Today's target is a Peptidase M23 domain-containing protein from Phenylobacterium sp.

Target sequence: MSSFGPKGTGQRNDGVNIRARSGETVRASAAGDVVYAGDQVPGFGNLVLIKHADGWVTAYGHLARIDVKMQDKITQGQQIGQAGATGEVGEPQLHFEVRFAPTPQDRARPIDPMLVLPQ

Starting nanobody, numbered straight along the chain: QVQLVESGGGLVQSGDSLRLSCTASGRALRSLDVGWYRQAPGKRRELVADIELGGSTIYADSVKGRFTISRDNTKDTVYLQMNSLKPEDTAVYYCNAFSFSSGADYWGKGTQVTVSS

Co-folded model of the target and the binder:
Amino acid sequence: MSSFGPKGTGQRNDGVNIRARSGETVRASAAGDVVYAGDQVPGFGNLVLIKHADGWVTAYGHLARIDVKMQDKITQGQQIGQAGATGEVGEPQLHFEVRFAPTPQDRARPIDPMLVLPQ
Amino acid sequence: QVQLVESGGGLVQSGDSLRLSCTASGRALRSLDVGWYRQAPGKRRELVADIELGGSTIYADSVKGRFTISRDNTKDTVYLQMNSLKPEDTAVYYCNAFSFSSGADYWGKGTQVTVSS
């Protein structure tokens, strides 16, 4: 598991990297709307972004397969894809981010997911 | 690592239209959230319009219905179409990009828009 923050190479990890088996089911952490599903963000591979209530956004990167489309409405725990090694990682894993926008006009900024993950 | 160049500003009369352009280099625009901010003399910089990675748009209340943000990823360019300009729109307009992957903001140098009554 790779932690949030600086990597020591001048780069940052804006989330956590969770070891996974390739093809392992990835599920939405909460209900929301899919606002991005694609592979155009460098370093993330296959990526899903879900916008939740009250300015929250979650990101699910390095997926082997995306099972949702932009504008889909998502329920908590719904399958959104499968874990993989896309986006220049060496081993199967999930890159997970939590972001928060205090107002609708703010950009959602990453926070340490470990501050909000269940024990 | 991202450079932003604004263009299209100038002096116009009330009621006129202008189109601002912001061209990105260093990173593909499709990987960025991009927006326009403005700052009038003696005021704080404020959001004008934003276009997110997936295409969602946000507008300040003061410009809704008059301004339209759009993106052309093939040209790495974001546009702000400004219609029905008012003297109150006079400001320096800044292009801003936010890198989802690095968490960093990038700013252009700005372009002056002046609307005479």

Both the structures and the changes in binding come from a prediction model's view of the interface; nothing here has been measured in the lab.

In the first round, the edit is D105R, in CDR3 of the binder. D105 forms a salt bridge with the target's R109. The edit is predicted to destabilize the complex, so the starting design stays the running best. The model offers no trustworthy placement for R105, so its contacts can't be read. A likely reason is charge: an acid that pairs with arginine becomes a second positive group facing it.

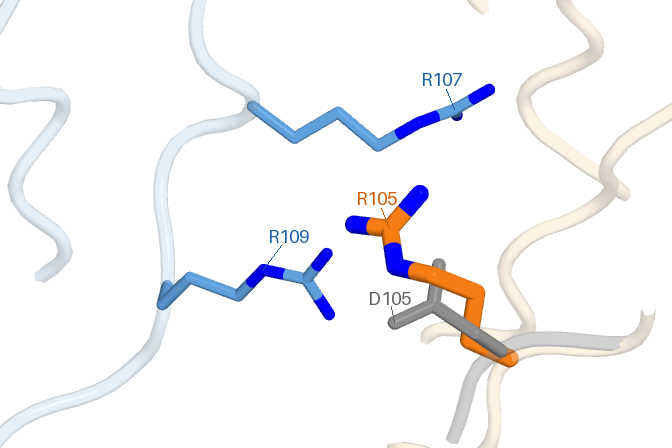
Close-up of D105R laid onto the earlier design's pose, with the old side chain in gray, the new one in orange and the target's R107 and R109 in blue. Here and below, any dashes link polar atoms that lie close in one sampled model; the text follows the consensus of the predictions, so the two can differ.

Next comes G54P + F98Y. The binder's G54, in CDR2, lightly touches the target's V35, Y36 and M70. F98, in CDR3, lies against the target's R107 and R109. Together the edits are predicted to be damaging, and the running best is unchanged. The variant's pose is too uncertain to show what either new residue does. Proline is rigid and tyrosine adds a hydroxyl, but this pair can't tell us which change matters.

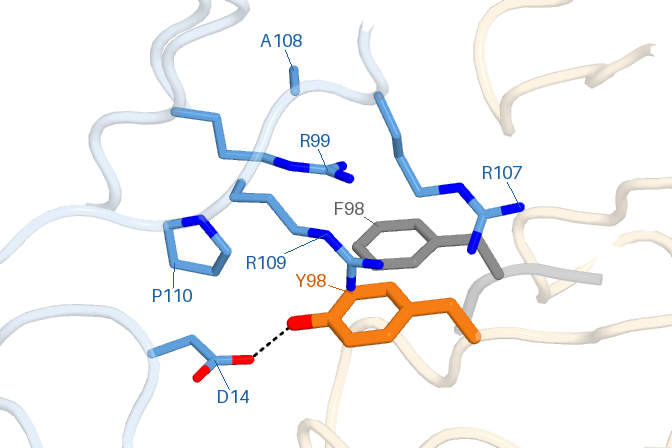
Close-up of F98Y in CDR3, near the target's R107, R109 and P110.

Now S56N + G103N. S56, in CDR2, has no steady contact with the target. G103, in CDR3, only grazes the target's D14. This pair is predicted to stabilize the complex by a large margin, and both edits are carried forward. N103 now sits against the target's P110, while N56 makes light contact with V35, M70 and Q71. The binder's I58 loses its contact with the target's Q105, so the gain isn't free. Asparagine probably helps by offering a polar side chain where glycine has none and serine has a shorter one, though the two edits can't be separated.

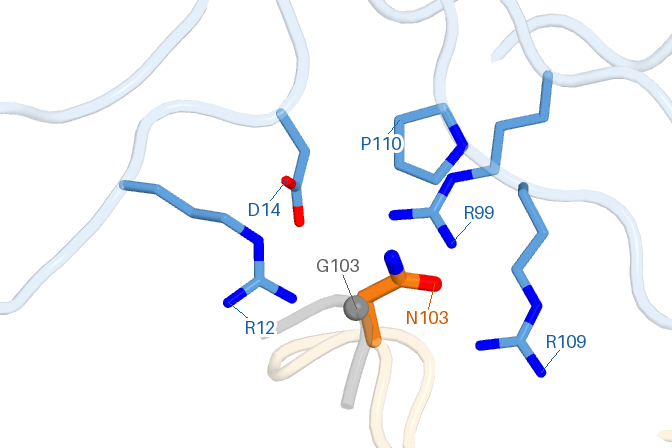
Close-up of G103N in CDR3, near the target's D14, R99, R109 and P110.

The next round has a single edit, F100M, in CDR3. In the running best, F100 reaches the target's V41, F44, L49, A59, E97 and R99, and its backbone hydrogen-bonds to R99. The swap is predicted to be advantageous, a plain gain, and M100 joins the running best. M100 keeps V41, F44, L49 and R99, adds L47, and holds the backbone hydrogen bond. Nearby, the binder's S101 trades its contact with F44 for a hydrogen bond to the backbone of P42, and D33 loses a salt bridge with R107. Methionine is greasy like phenylalanine but more flexible, which may suit this largely hydrophobic patch.

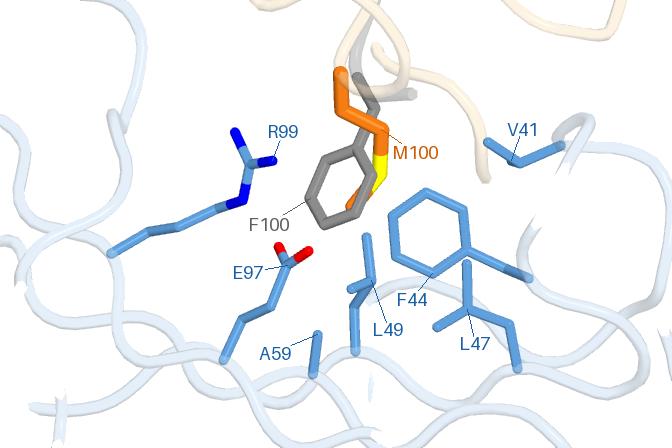
Close-up of F100M in CDR3, among the target's V41, F44, L47, L49 and R99.

Back to CDR2 for G54V + N56M. G54 still lightly touches the target's V35, Y36 and M70, and N56 brushes V35, M70 and Q71. The pair is predicted to destabilize the complex badly, and neither edit is kept. Yet V54 presses more firmly on V35, Y36 and M70, and M56 rests on V35. What disappears is the salt bridge between the binder's E52 and the target's K51. Extra greasy contact probably doesn't repay that lost charge pair.

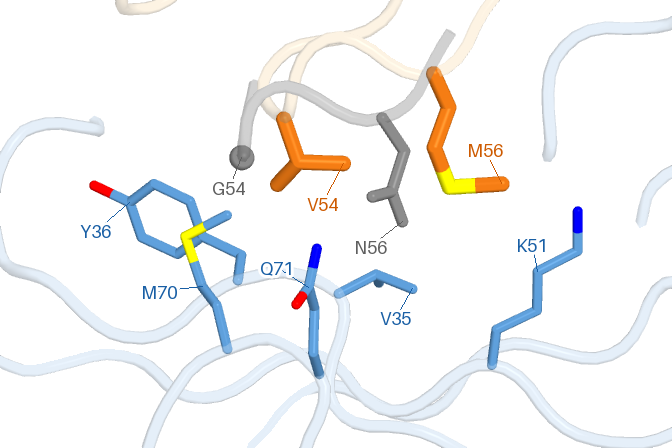
Close-up of G54V and N56M in CDR2, near the target's V35, Y36, K51, M70 and Q71.

Round six pairs G54F with D105Y. G54 has the same light contacts as before, and D105 now forms salt bridges with both R107 and R109 of the target. The result is predicted to be severely damaging, so the running best stands. No dependable pose comes back. Losing the negative charge at 105 is a likely part of the problem, but the bulky ring at 54 arrives at the same time.

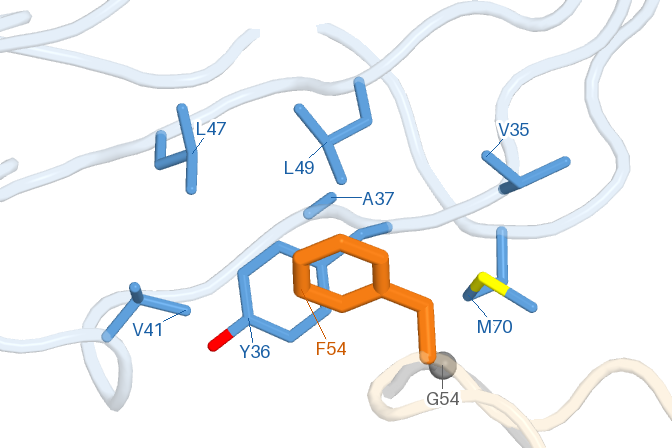
Close-up of G54F laid onto the earlier design's pose, near the target's V35, Y36 and M70.

The next edits are S31L + S101Y. S31, in CDR1, skims the target's Q40, V41 and P42. S101, in CDR3, hydrogen-bonds through its side chain to the backbone of P42. Binding is predicted to weaken greatly, and both serines stay. The model can't place the variant with confidence, so the contacts don't explain the drop. Two small polar residues have become large ones, and crowding is a reasonable guess.

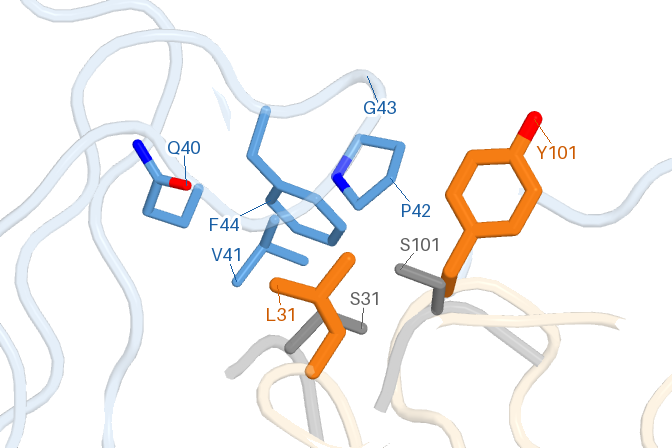
Close-up of S31L and S101Y, near the target's Q40, V41, P42 and F44.

Now D50Y + A104E. D50, in CDR2, forms a salt bridge with the target's R107, while A104, in CDR3, has no steady contact. The pair is predicted to be tolerated, with essentially no change, and it isn't carried forward. Y50 lies against R107 instead of pairing with its charge, E104 still finds no steady partner, and the binder's N96 loses its hydrogen bond to R107. An aromatic ring can rest well on an arginine, which may offset the lost salt bridge.

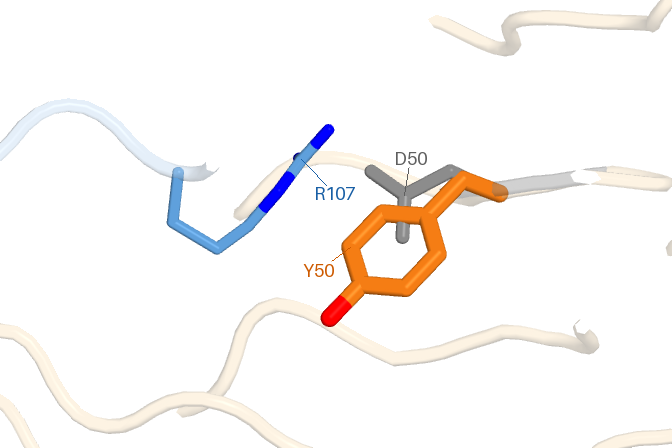
Close-up of D50Y in CDR2, beside the target's R107.

S31 returns, this time as S31R + F98M. S31 skims Q40, V41 and P42 of the target, and F98 covers R107 and R109. The pair is predicted to destabilize the complex strongly, so the running best holds. Again there is no reliable pose to read. Methionine lacks the flat ring that phenylalanine can lay on arginine, which may contribute, but S31R could matter just as much.

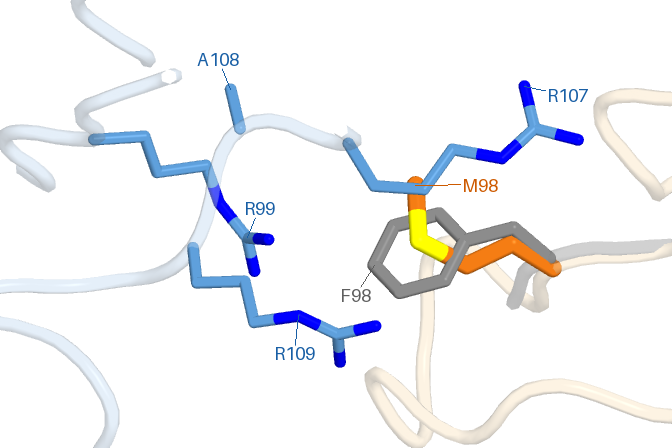
Close-up of F98M laid onto the earlier design's pose, near the target's R99, R107 and R109.

Next, D33I + G54A. D33, in CDR1, sits at the edge of the target's R107, and G54 keeps its light touch on V35, Y36 and M70. The prediction is a large loss, and neither edit is adopted. I33 still grazes R107 and A54 rests on M70. Elsewhere, the binder's E52 no longer pairs with the target's K51, and M100 loses V41 and L47. Those losses fit the weaker prediction, though they can't be assigned to one edit.

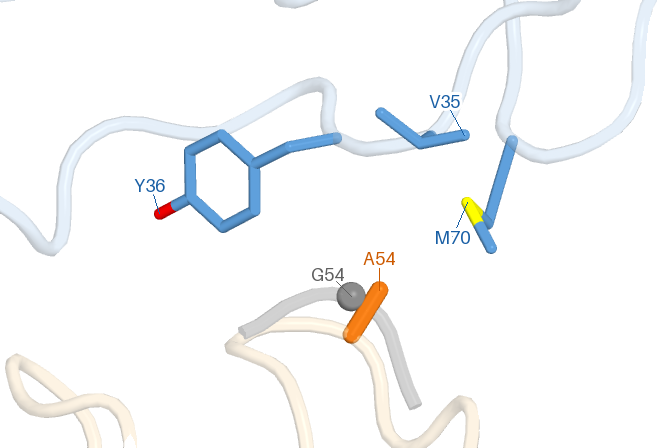
Close-up of G54A in CDR2, near the target's V35, Y36 and M70.

A single edit follows: R30S, in CDR1. R30 hydrogen-bonds to the target's Q40 and lies against it. The change is predicted to be neutral, and R30 remains in the running best. S30 keeps both kinds of contact with Q40. Serine is polar too, so arginine's length and charge probably add little here.

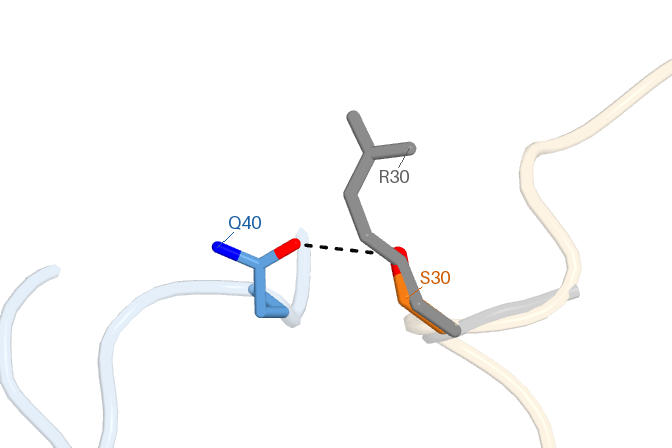
Close-up of R30S in CDR1, beside the target's Q40.

Then S101D + N103Y, both in CDR3. S101 hydrogen-bonds to the backbone of the target's P42. N103 now hydrogen-bonds to D14 and R99, lies against P110, and has a backbone hydrogen bond to R109. The pair is predicted to be damaging, and the running best keeps S101 and N103. D101 lies against V41 and F44, while Y103 covers R109 and P110. The binder's D33 regains a salt bridge with R107 and R27 reaches P42, but D105 loses its pairing with R109, F98 its contact with R109, and M100 its contact with L47. The lost polar contacts probably outweigh the new ones.

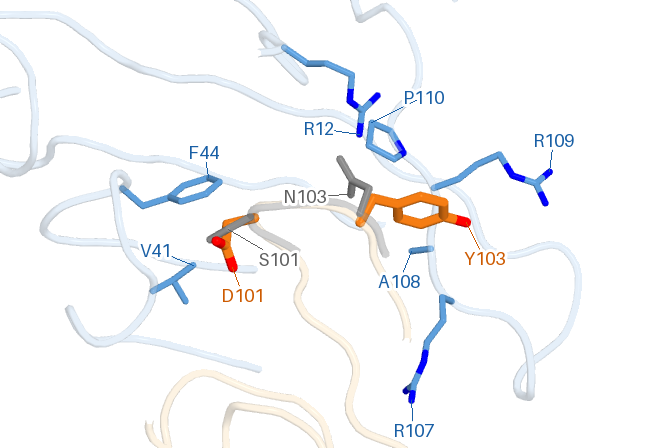
Close-up of S101D and N103Y in CDR3, near the target's V41, F44, R109 and P110.

The next pair is N96T + D105E, also in CDR3. N96 hydrogen-bonds to the target's R107, and D105 forms salt bridges with R107 and R109. Predicted binding barely moves, and the original residues stay. T96 keeps the hydrogen bond and E105 keeps both salt bridges. N56 gains a hydrogen bond to Q71, while F98 loses R109. The likely reason for the tie is that both swaps preserve the key chemistry, polar at 96 and acidic at 105.

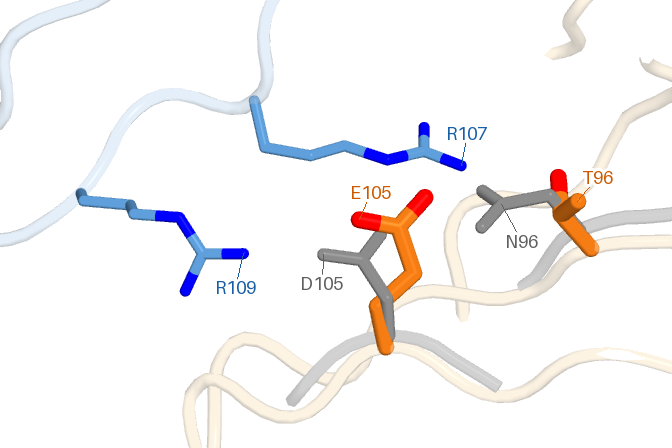
Close-up of N96T and D105E in CDR3, near the target's R107 and R109.

Now D33Q + M100S. D33 sits at the edge of R107. M100 covers the target's V41, F44, L47, L49 and R99, with its backbone hydrogen-bonded to R99. This is predicted to be highly damaging, and neither edit goes forward. The variant has no pose worth interpreting. Serine is too small and polar to fill methionine's role on a greasy patch, a likely factor, although D33Q changes too.

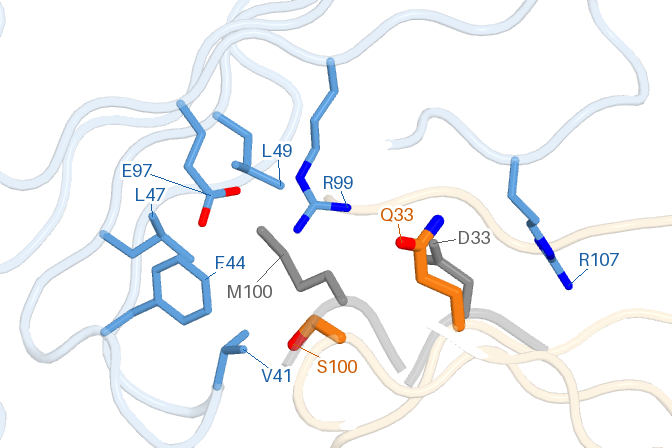
Close-up of D33Q and M100S laid onto the earlier design's pose, near the target's V41, F44, L47, L49 and R107.

In CDR2, the next edits are E52Y + G54I. E52 pairs with the target's K51, and G54 brushes V35, Y36 and M70. The complex is predicted to be strongly destabilized, so the running best remains. The new contacts can't be trusted. Tyrosine can't supply the negative charge that K51 had been meeting, which may explain part of the loss.

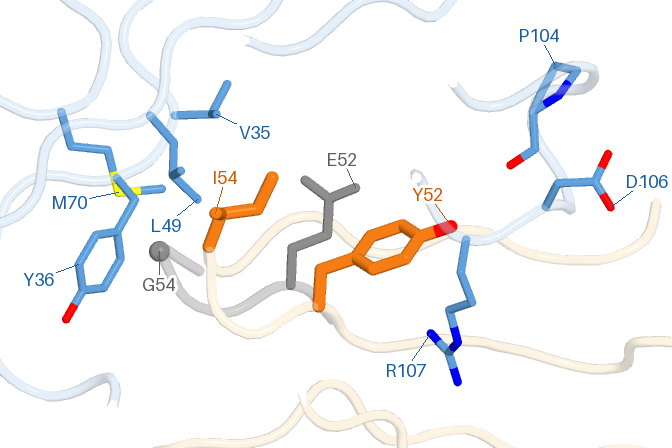
Close-up of E52Y and G54I in CDR2, near the target's V35, Y36 and M70.

G54S now tests position 54 alone. The starting point is the same glycine, lightly touching V35, Y36 and M70. This edit is predicted to be damaging, a plain loss, and G54 stays. S54 settles against V35, but the salt bridge between the binder's E52 and the target's K51 goes. Even a small side chain here may disturb that neighbouring pair.

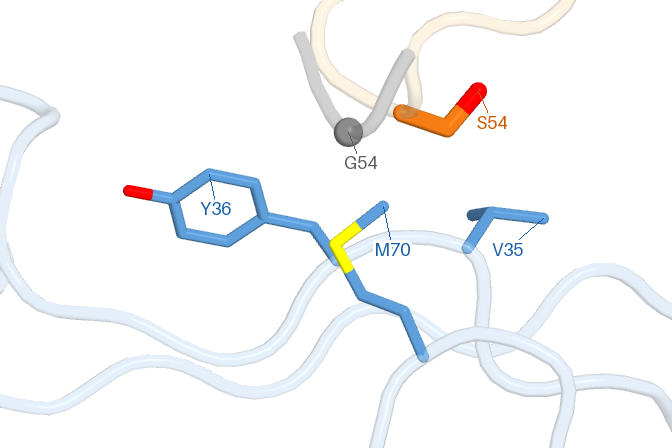
Close-up of G54S in CDR2, near the target's V35, Y36 and M70.

Next is L29V + I58L. L29, in CDR1, has no steady contact with the target, and I58, beside CDR2's other contact residues, only grazes P104. The pair is predicted to stabilize the complex, a plain gain, and both edits enter the running best. V29 still makes no steady contact, while L58 now rests on the target's Q105. Leucine's differently branched side chain may reach Q105 better, but a quieter effect from L29V can't be excluded.

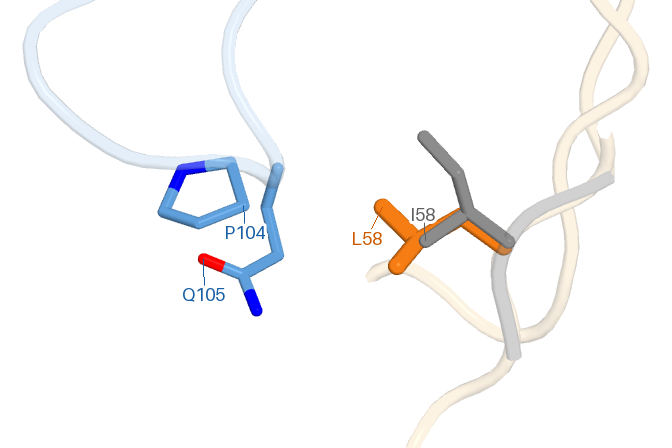
Close-up of I58L in CDR2, near the target's P104 and Q105.

The rounds end here, and this running best is the overall best. It carries L29V + S56N + I58L + F100M + G103N, and is predicted to bind far better than the start.

Final nanobody: QVQLVESGGGLVQSGDSLRLSCTASGRAVRSLDVGWYRQAPGKRRELVADIELGGNTLYADSVKGRFTISRDNTKDTVYLQMNSLKPEDTAVYYCNAFSMSSNADYWGKGTQVTVSS

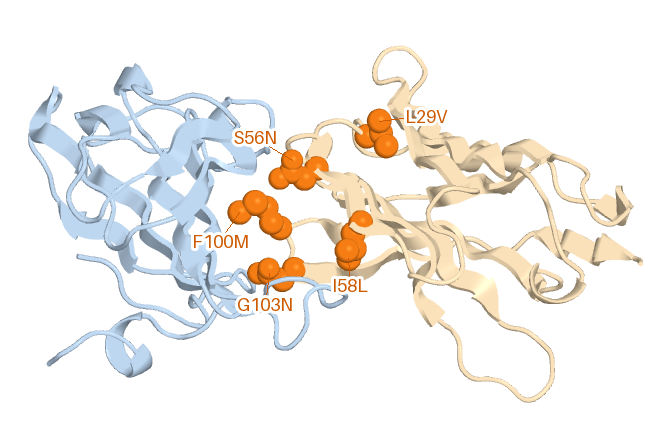
The whole final complex, with the target in pale blue, the binder in pale orange and the side chains that differ from the start as orange spheres.

So what do the predictions favor against this target? First, negative charge facing its arginines. At binder position 105, aspartate or glutamate meets R107 and R109; arginine alone is damaging there, and tyrosine appears only in a poor pair. At 50, aspartate pairs with R107, though tyrosine is tolerated. At 96, a small polar residue, asparagine or threonine, keeps a hydrogen bond to R107.

Second, a flexible, greasy side chain at 100, over V41, F44, L47 and L49. Methionine beats phenylalanine in a clean comparison; serine fares badly, but alongside D33Q. Phenylalanine at 98 covers R107 and R109, and both replacements sit in losing pairs, so keeping it is the cautious choice.

Third, asparagine at 103, which reaches D14, R99 and P110. Its arrival came with S56N, and tyrosine's loss there came with S101D, so the evidence is good but not isolated. Leucine at 58, resting on Q105, carries a similar caveat.

Finally, leave 54 as glycine. Serine alone is damaging, and every larger or smaller alternative tried there sits in a losing pair. Where the pose can be read, the salt bridge from E52 to K51 is lost each time. Be wary, too, of bulk at 31 and 101, and of removing the acid at 33, though none of those was tested alone. More contact is not automatically better: the predictions favor side chains that add contact without costing the charge pairs nearby.